# Replacements in a minibinder against NarL

An arginine, the last of four in a row, gives one helix of the target a strongly positive end. The target is the putative transcriptional regulatory protein NarL from Actinomycetes, and its partner is an 88-residue minibinder.

Target sequence: MTIRVVVVDGHTLCRLGLAHVVRAHPDIELAGEADSLAEGRLWLESGDPTVVVIARRLPDGDGLTLASALRTVRPDVGIVVMAPRDGDDALFRAMDLRASAFVDEAAPVAELLAAIRHAAVAPLSFTASDLVGALRRRRGGDLLSAREREVLALLTNGLSIAEIARTMHLSHSTAKTYTARLYEKLGATNRAQALMAALRQGLIRPEEMHATDHPKAAMTAR

Starting binder: MSEEDFEDEEDLEEDIINELFDIYIKQVEANGYKIVINVSSEELDKLFDEAVKEFVKINKDLDDPDAYKKIQEFFDKNFFEKFGIKKQ

Here is the predicted structure of the unmutated complex.
Amino acid sequence: MTIRVVVVDGHTLCRLGLAHVVRAHPDIELAGEADSLAEGRLWLESGDPTVVVIARRLPDGDGLTLASALRTVRPDVGIVVMAPRDGDDALFRAMDLRASAFVDEAAPVAELLAAIRHAAVAPLSFTASDLVGALRRRRGGDLLSAREREVLALLTNGLSIAEIARTMHLSHSTAKTYTARLYEKLGATNRAQALMAALRQGLIRPEEMHATDHPKAAMTAR
Amino acid sequence: MSEEDFEDEEDLEEDIINELFDIYIKQVEANGYKIVINVSSEELDKLFDEAVKEFVKINKDLDDPDAYKKIQEFFDKNFFEKFGIKKQ
């Protein structure tokens, strides 16, 4: 059984790359190409692909609109969305429109081939690299609980543990426990290290740090 | 029991459930099952909320020696065959 693939991607080298790669894979055939959203829609009307690989960024629009239309018109077709991973938003949008797979456009070609094969066999079952991590992050922050995120936010605003306890309506002992757990999850032993780790991990932005943290940290070095 | 103490205990239960879910999923993958999703993201959020409520109901204190087994059985029932975990 040969998987007939149509690729919709505005980048000529990406389409040529896929065409080259599938030559070594007799179970996969590149049955068509489109370089735009508009051309991709013509394939919906005239082709019979097993799997459609759709780049999200197309010269004339968002490839997710084509993926959504395709799922509606051809409920059993495999749909692979390619996009920058750039967080999890694109992944969950692809999942919600009932795509078969999401592939980071920087991923190894083996991941794309696996996604194509998955989409051919199980077109309505969504998969992606690091899907478990994405699900964890969606549940309210991957490594940090809701309380730990509140502590982090209050630390970035310059609050002491005592002030955090009052603000969160917690005992001082409980606020210390959440702070210690936050530090452990960030690999930190103090406030300055925790804020640095949070910045590096994208949990906070530099503009969210209160000015008093910067002057206060400099003063305590004495 | 103060309101502060009650909320702290409930939050710790949620943290424990999240960590148990991570362990469960890693064990599922180690046993040759592939994680796939057959439901919307909204339905998945709802199913996780139900898992938290069921764990709290089954394990009224977190000292239940069978807590891991009960959570694993709950995840098997609700995630393994029904919601998006399939054997490769």

That arginine is the target's R139. The binder meets the target with helices 1 and 2, a strand and a loop. All structures and changes in binding here come from computation, and none is measured. Replacements are always in the binder, and each variant is compared with the baseline, the best design so far.

1. What does E7I/E29Q/S40R do, altering helix 1 and the loop? Predicted binding is reduced, and the variant cannot be placed reliably on the target. In the baseline, E7 forms a salt bridge with the target's R147, while E29 and S40 make only glancing contact. Isoleucine cannot keep that bridge, and a less negative binder may suit this arginine-rich surface poorly.

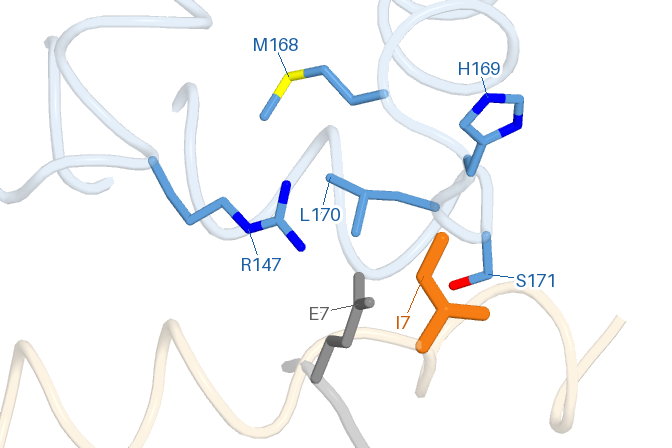
E7I, overlaid on the baseline pose near target R147 and L170, with the old side chain gray, the new one orange and target residues blue. Dashes in these pictures mark polar contacts in a single prediction; a bond that most other predictions lack is treated as absent in the text.

2. How does D11Q/I35Q, in helix 1 and the strand, fare? It reduces predicted binding and yields no dependable model of the complex. D11 only grazes the target, whereas I35 rests against the target's V132. A polar amide at that hydrophobic contact is the likelier cause, though the pair does not isolate it.

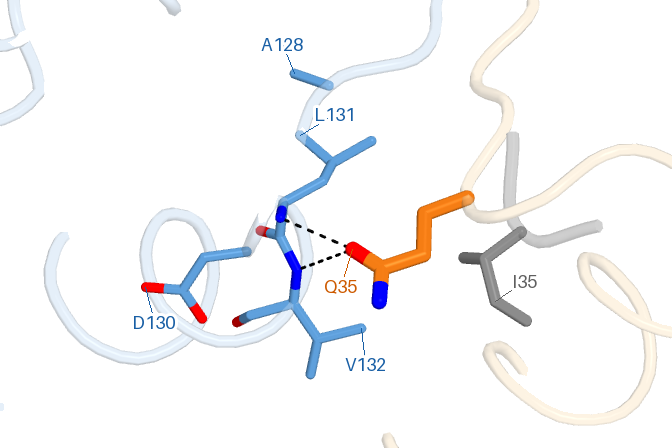
I35Q beside target A128, D130, L131 and V132.

3. What follows from D15N/F21W, both in helix 1? Predicted binding is essentially unchanged, so the baseline stays. N15 gives up a salt bridge to the target's R181 but also escapes repulsion from its E148, effects that may cancel. F21 brushes the target's R139, and the larger W21 finds no lasting contact.

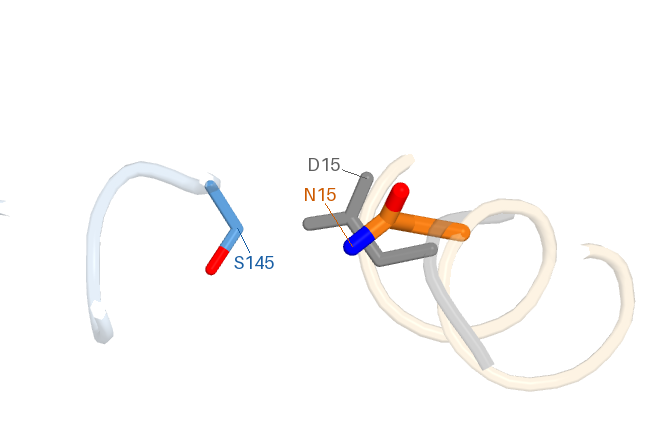
D15N near target S145, with the old binder overlaid on the new pose.

4. Suppose helices 1 and 2 take new charges through F21E/V52K: what then? The result is reduced predicted binding, with no trustworthy placement. Neither original residue does much at the interface, so contacts do not explain this. Losing hydrophobic side chains might disturb the binder's own packing.

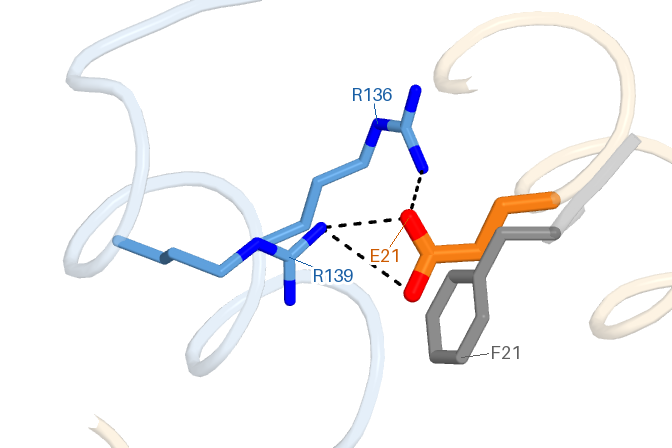
F21E beside target R136 and R139.

5. What happens with E4Y/E7R/D8Y, at the start of helix 1? Predicted binding stays about level, and the variant is set aside. Position 4 loses the target's L170, position 7 its salt bridge to target R147, and position 8 its contacts with target T174 and Y178. Since these losses cost so little, this end of the helix probably contributes little, which also makes the lost bridge a weak explanation for variant 1.

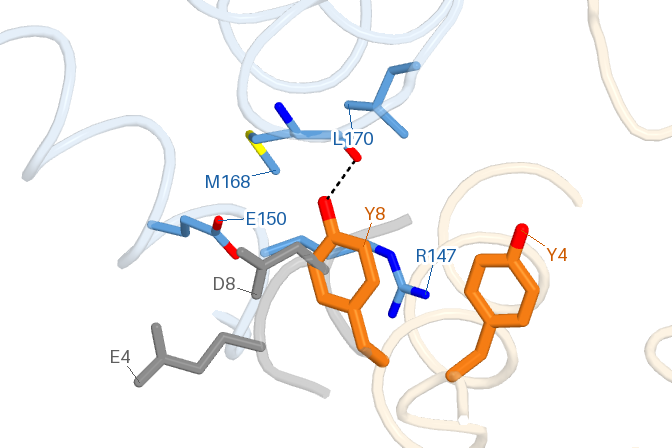
E4Y and D8Y near target R147, E150, M168 and L170, with the old binder overlaid on the new pose.

6. And N18D/D22E, midway along helix 1? There is no clear change in predicted binding, and the starting design remains the baseline. D18 turns a hydrogen bond with the target's R139 into a salt bridge. E22 keeps the bridge to target R136 but loses the one to R139, so that arginine may simply have traded partners.

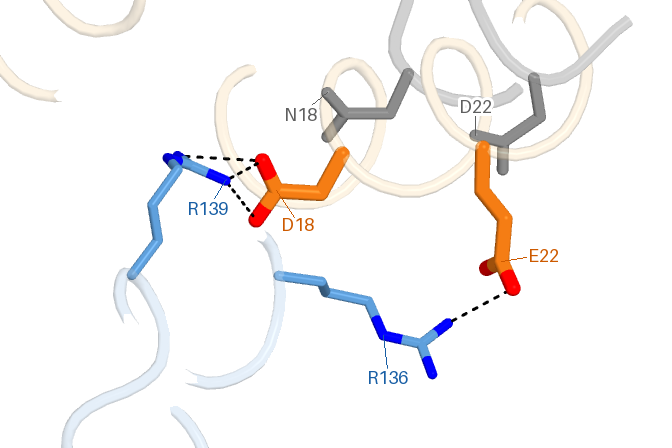
N18D and D22E with target R136 and R139.

7. What is the effect of N38Q/S41T, where the loop enters helix 2? Predicted binding is improved, and this becomes the baseline. Q38 retains the hydrogen bond to the target's S125 and also packs against it. T41 keeps serine's hydrogen bonding to target D96, loses that to R138, and gains packing with the target's F92 and M95 as the binder shifts. Threonine's extra methyl group plausibly suits this partly hydrophobic spot, although either replacement could be responsible.

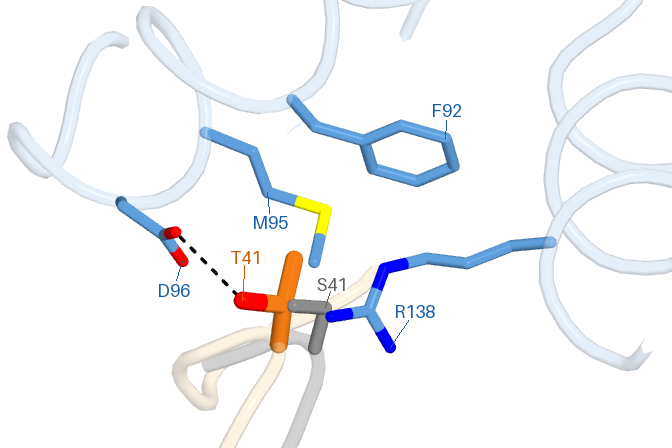
S41T among target F92, M95, D96 and R138.

8. How does D11E/F21Y/D49E, spread over helices 1 and 2, compare? It improves predicted binding and is carried forward. F21 has no stable target contact in the baseline, but in the shifted complex Y21 lies against the target's L135 and R139 and hydrogen-bonds to the L135 backbone. E11 loses a salt bridge to target R147, and E49 only just reaches R139. Tyrosine, offering both a ring and a hydroxyl, is the most plausible contributor, but it is not tested alone.

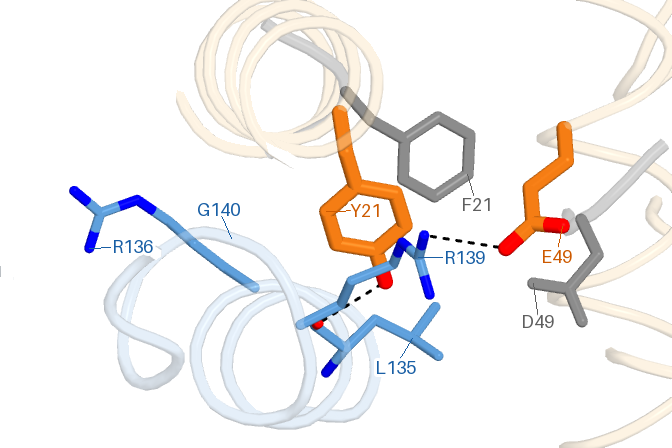
F21Y and D49E near target L135, R136 and R139.

9. What comes of D15N/V36Y, in helix 1 and the strand? Predicted binding is greatly reduced. V36 packs against the target's S125, whereas Y36 reaches its H118 and T127. N15 loses only faint contacts, but the binder moves, breaking E19's salt bridge to target R181 and bringing E11 near target E148. That rearrangement may be the cost, and neither replacement can be blamed alone.

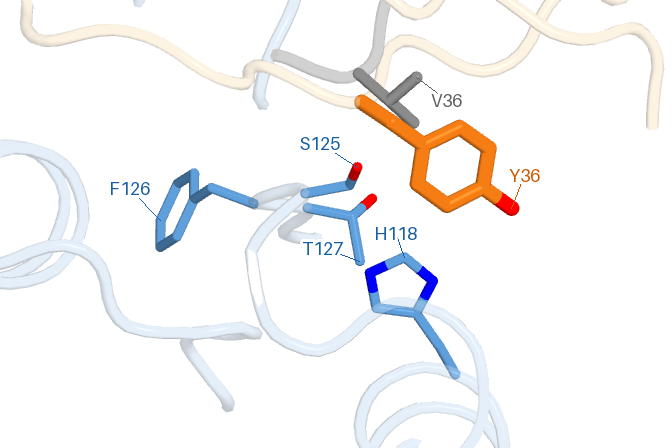
V36Y beside target H118, S125, F126 and T127.

10. Where does N18H/I37L, again in helix 1 and the strand, lead? To sharply reduced predicted binding, with the complex left uncertain. In the baseline, N18 hydrogen-bonds to the target's R139. I37 nestles among target M95, L131 and L135 while its backbone pairs with that of target F126. Leucine branches differently and may fit this patch badly, and histidine may be a poorer partner for arginine.

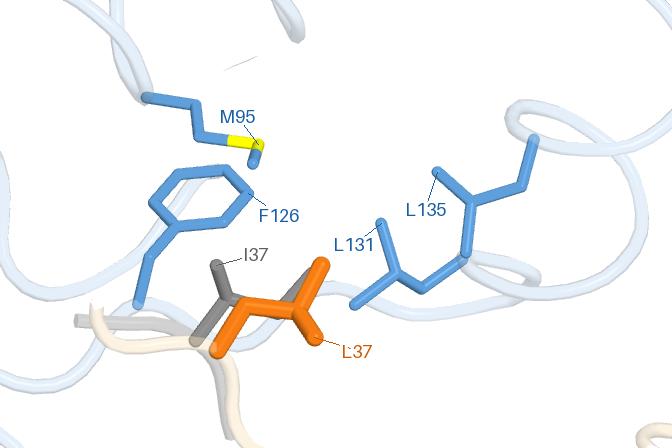
I37L among target M95, F126, L131 and L135.

11. What about I35V/V52F, in the strand and helix 2? Predicted binding is reduced. V35 still touches the target's L131 and V132, and position 52 has no steady target contact before or after. The contacts offer no clear explanation, though the shorter valine may fill the space less well, or phenylalanine may crowd the binder's fold.

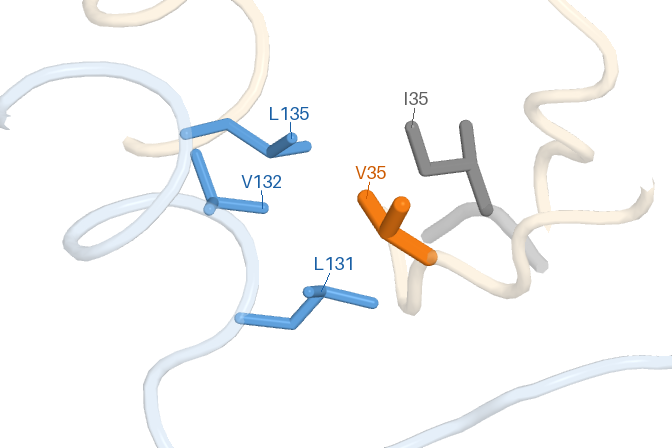
I35V beside target L131, V132 and L135.

12. How does the design respond to E19R/V28L/E29V in helix 1? A large reduction in predicted binding follows. E19 and E29 lose their salt bridges to the target's R181 and R136, respectively, and positions 28 and 29 leave its V132. The binder shifts, and Y21 parts from target L135. Removing acids that face arginines probably helps unseat the helix, though the bulkier L28 could contribute.

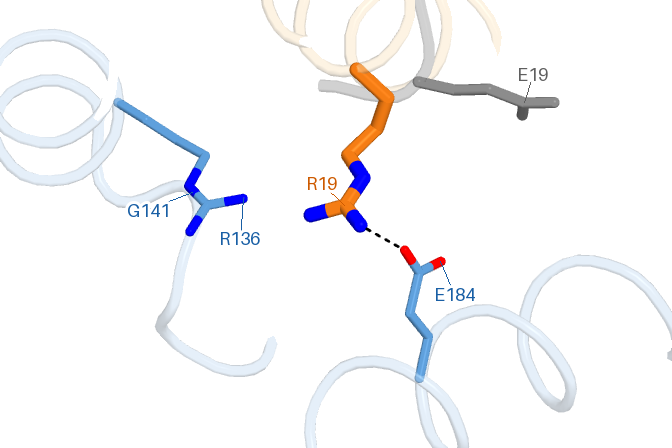
E19R near target R136, G141 and E184, with the old binder overlaid on the new pose.

13. What does V36I/E49M, in the strand and helix 2, bring? It leaves predicted binding much the same and is not kept. I36 leans on the target's S125 just as valine does, and M49 gives up only a marginal touch on target R139. Both positions seem to have some latitude.

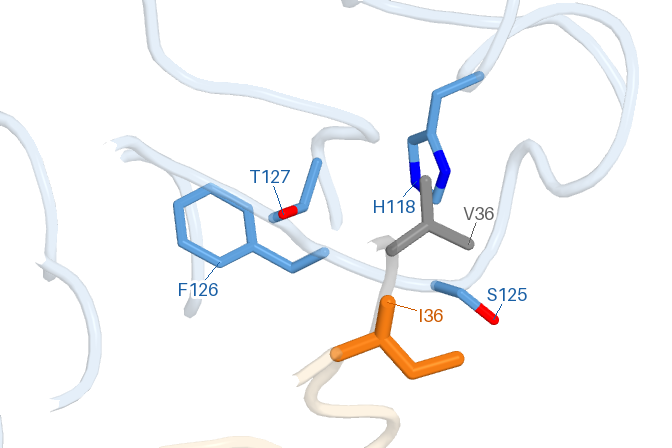
V36I beside target H118, S125, F126 and T127.

14. What if I35T/D45S puts hydroxyl groups in the strand and helix 2? Predicted binding is strongly reduced, and no reliable arrangement emerges. The baseline's I35 covers the target's L131 and V132, while D45 forms salt bridges with its R138 and R139. Threonine is smaller and more polar than isoleucine, and serine is uncharged, so both packing and charge pairing probably suffer.

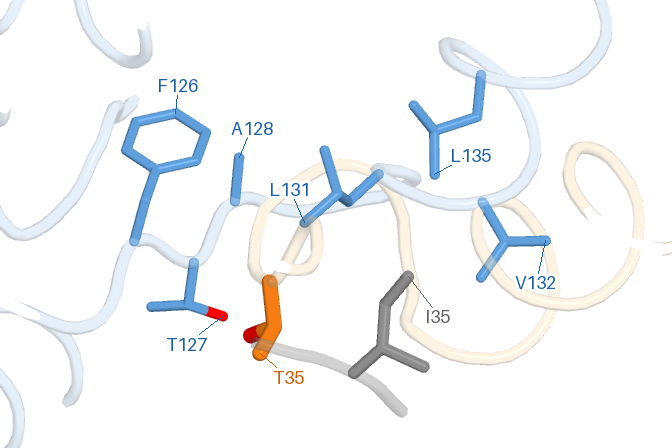
I35T, overlaid on the baseline pose near target F126, T127, L131 and V132.

15. How does Y21F/T41K, in helices 1 and 2, turn out? It reduces predicted binding by a wide margin, leaving the binder's position unresolved. Phenylalanine lacks the hydroxyl that Y21 offers to the backbone of target L135. T41 sits against the target's F92, D96 and R138, where a long, positive lysine could be cramped and repelled by the arginine, despite the nearby aspartate.

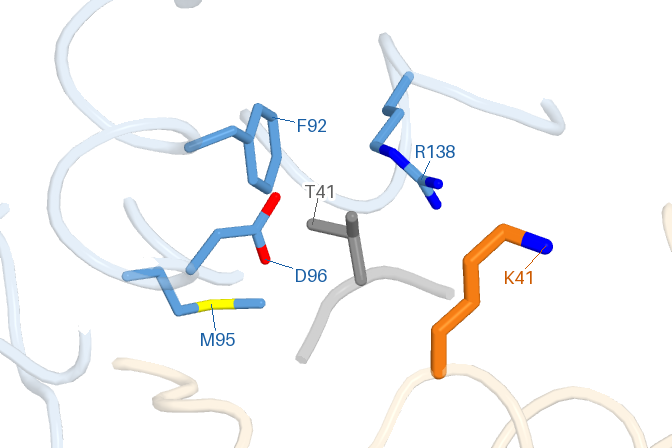
T41K, overlaid on the baseline pose among target F92, M95, D96 and R138.

16. What results from Y21R/I37P, in helix 1 and the strand? Predicted binding is heavily reduced, with no credible complex to inspect. Proline has no backbone NH and fits strands poorly, so it probably disrupts the pairing of position 37 with the target's F126. R21 would also put a positive charge where tyrosine lies against target R139.

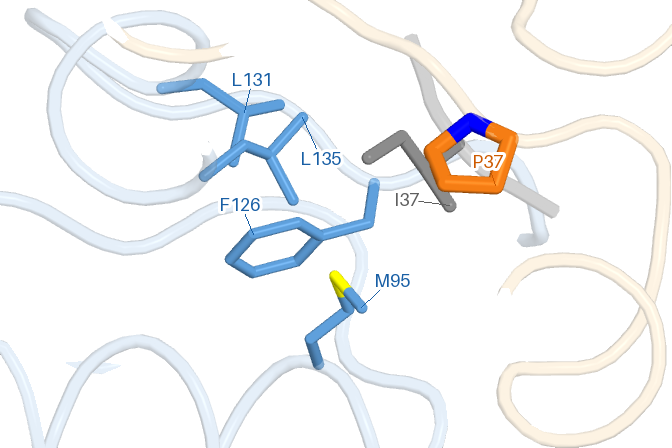
I37P, overlaid on the baseline pose near target M95, F126, L131 and L135.

17. And if Y21D/V36E adds acids to helix 1 and the strand? Predicted binding is markedly reduced, and the modelled placement is unreliable. Aspartate cannot reproduce the ring's packing against the target's L135 and R139, and glutamate replaces a strand-favoring valine beside target S125. Negative charge apparently does not help everywhere, even on an arginine-rich site.

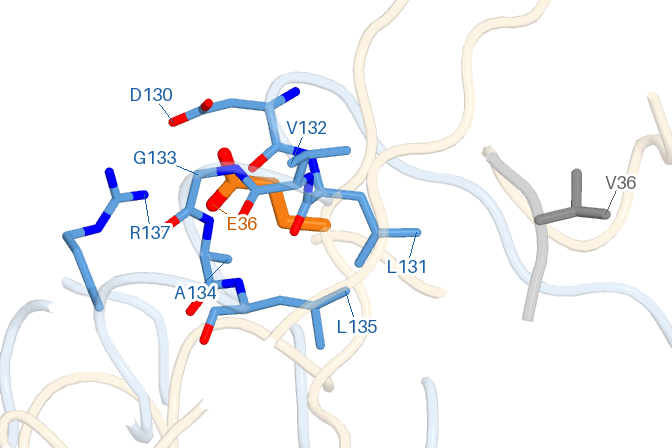
V36E, overlaid on the baseline pose, with target D130, L131, V132 and L135.

18. What does N18D/V36Y, in helix 1 and the strand, give? Predicted binding is improved, making this the baseline. D18 exchanges a hydrogen bond for a salt bridge with the target's R139, and Y36 packs against target H118 and T127 instead of S125. A like-charge encounter between the binder's K26 and target R136 also disappears. Each replacement appears with another partner and on another baseline in variant 6 or 9, without benefit, so their value seems to depend on context.

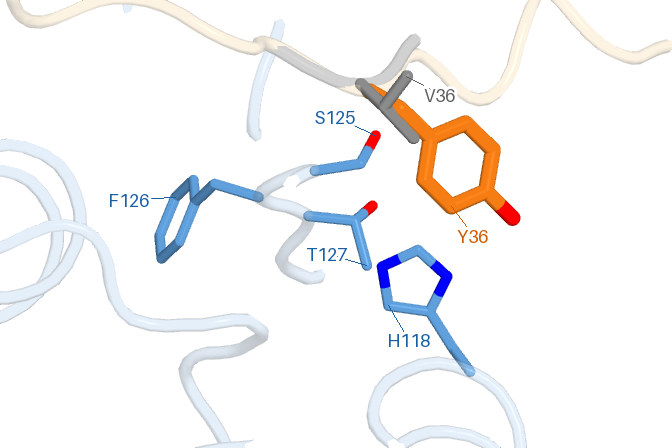
V36Y with target H118, S125, F126 and T127.

The best design overall is variant 18, whose predicted binding is greatly improved over the start. It carries D11E/N18D/F21Y/V36Y/N38Q/S41T/D49E.

Final binder: MSEEDFEDEEELEEDIIDELYDIYIKQVEANGYKIYIQVSTEELDKLFEEAVKEFVKINKDLDDPDAYKKIQEFFDKNFFEKFGIKKQ

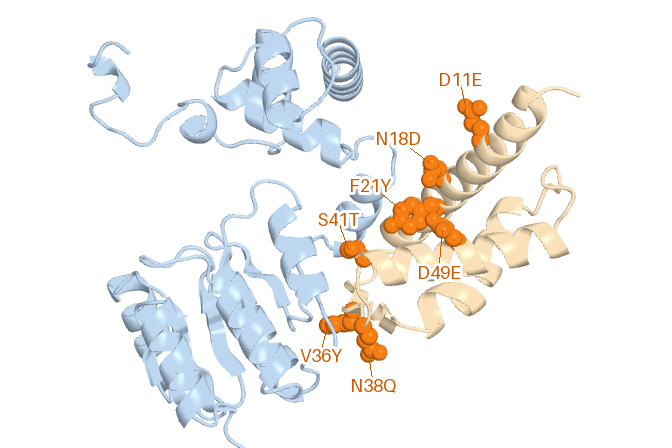
The final complex, with the target pale blue, the binder pale orange and side chains that differ from the start as orange spheres.

For this target, the predictions favor a hydrophobic strand flanked by well-placed helical acids, though every preference is inferred from replacements made in groups. On the strand, they favor isoleucine at binder positions 35 and 37, against the target's M95, L131 and V132, with backbone hydrogen bonds to its F126 and T127. Position 36 accepts valine, isoleucine or, alongside D18, tyrosine. Nearby, they favor glutamine at 38 against target S125, a compact threonine at 41 by target F92 and D96, and tyrosine at 21 reaching the backbone of target L135. Acids at 18, 29, 45 and, less critically, 49 pair with the target's R136, R138 and R139, while the start of helix 1 appears to matter little.

The predictions disfavor designs with smaller or polar residues at 35, leucine or proline at 37, charges at 21 or 36, lysine at 41, or neutral residues in place of the acids at 29 and 45.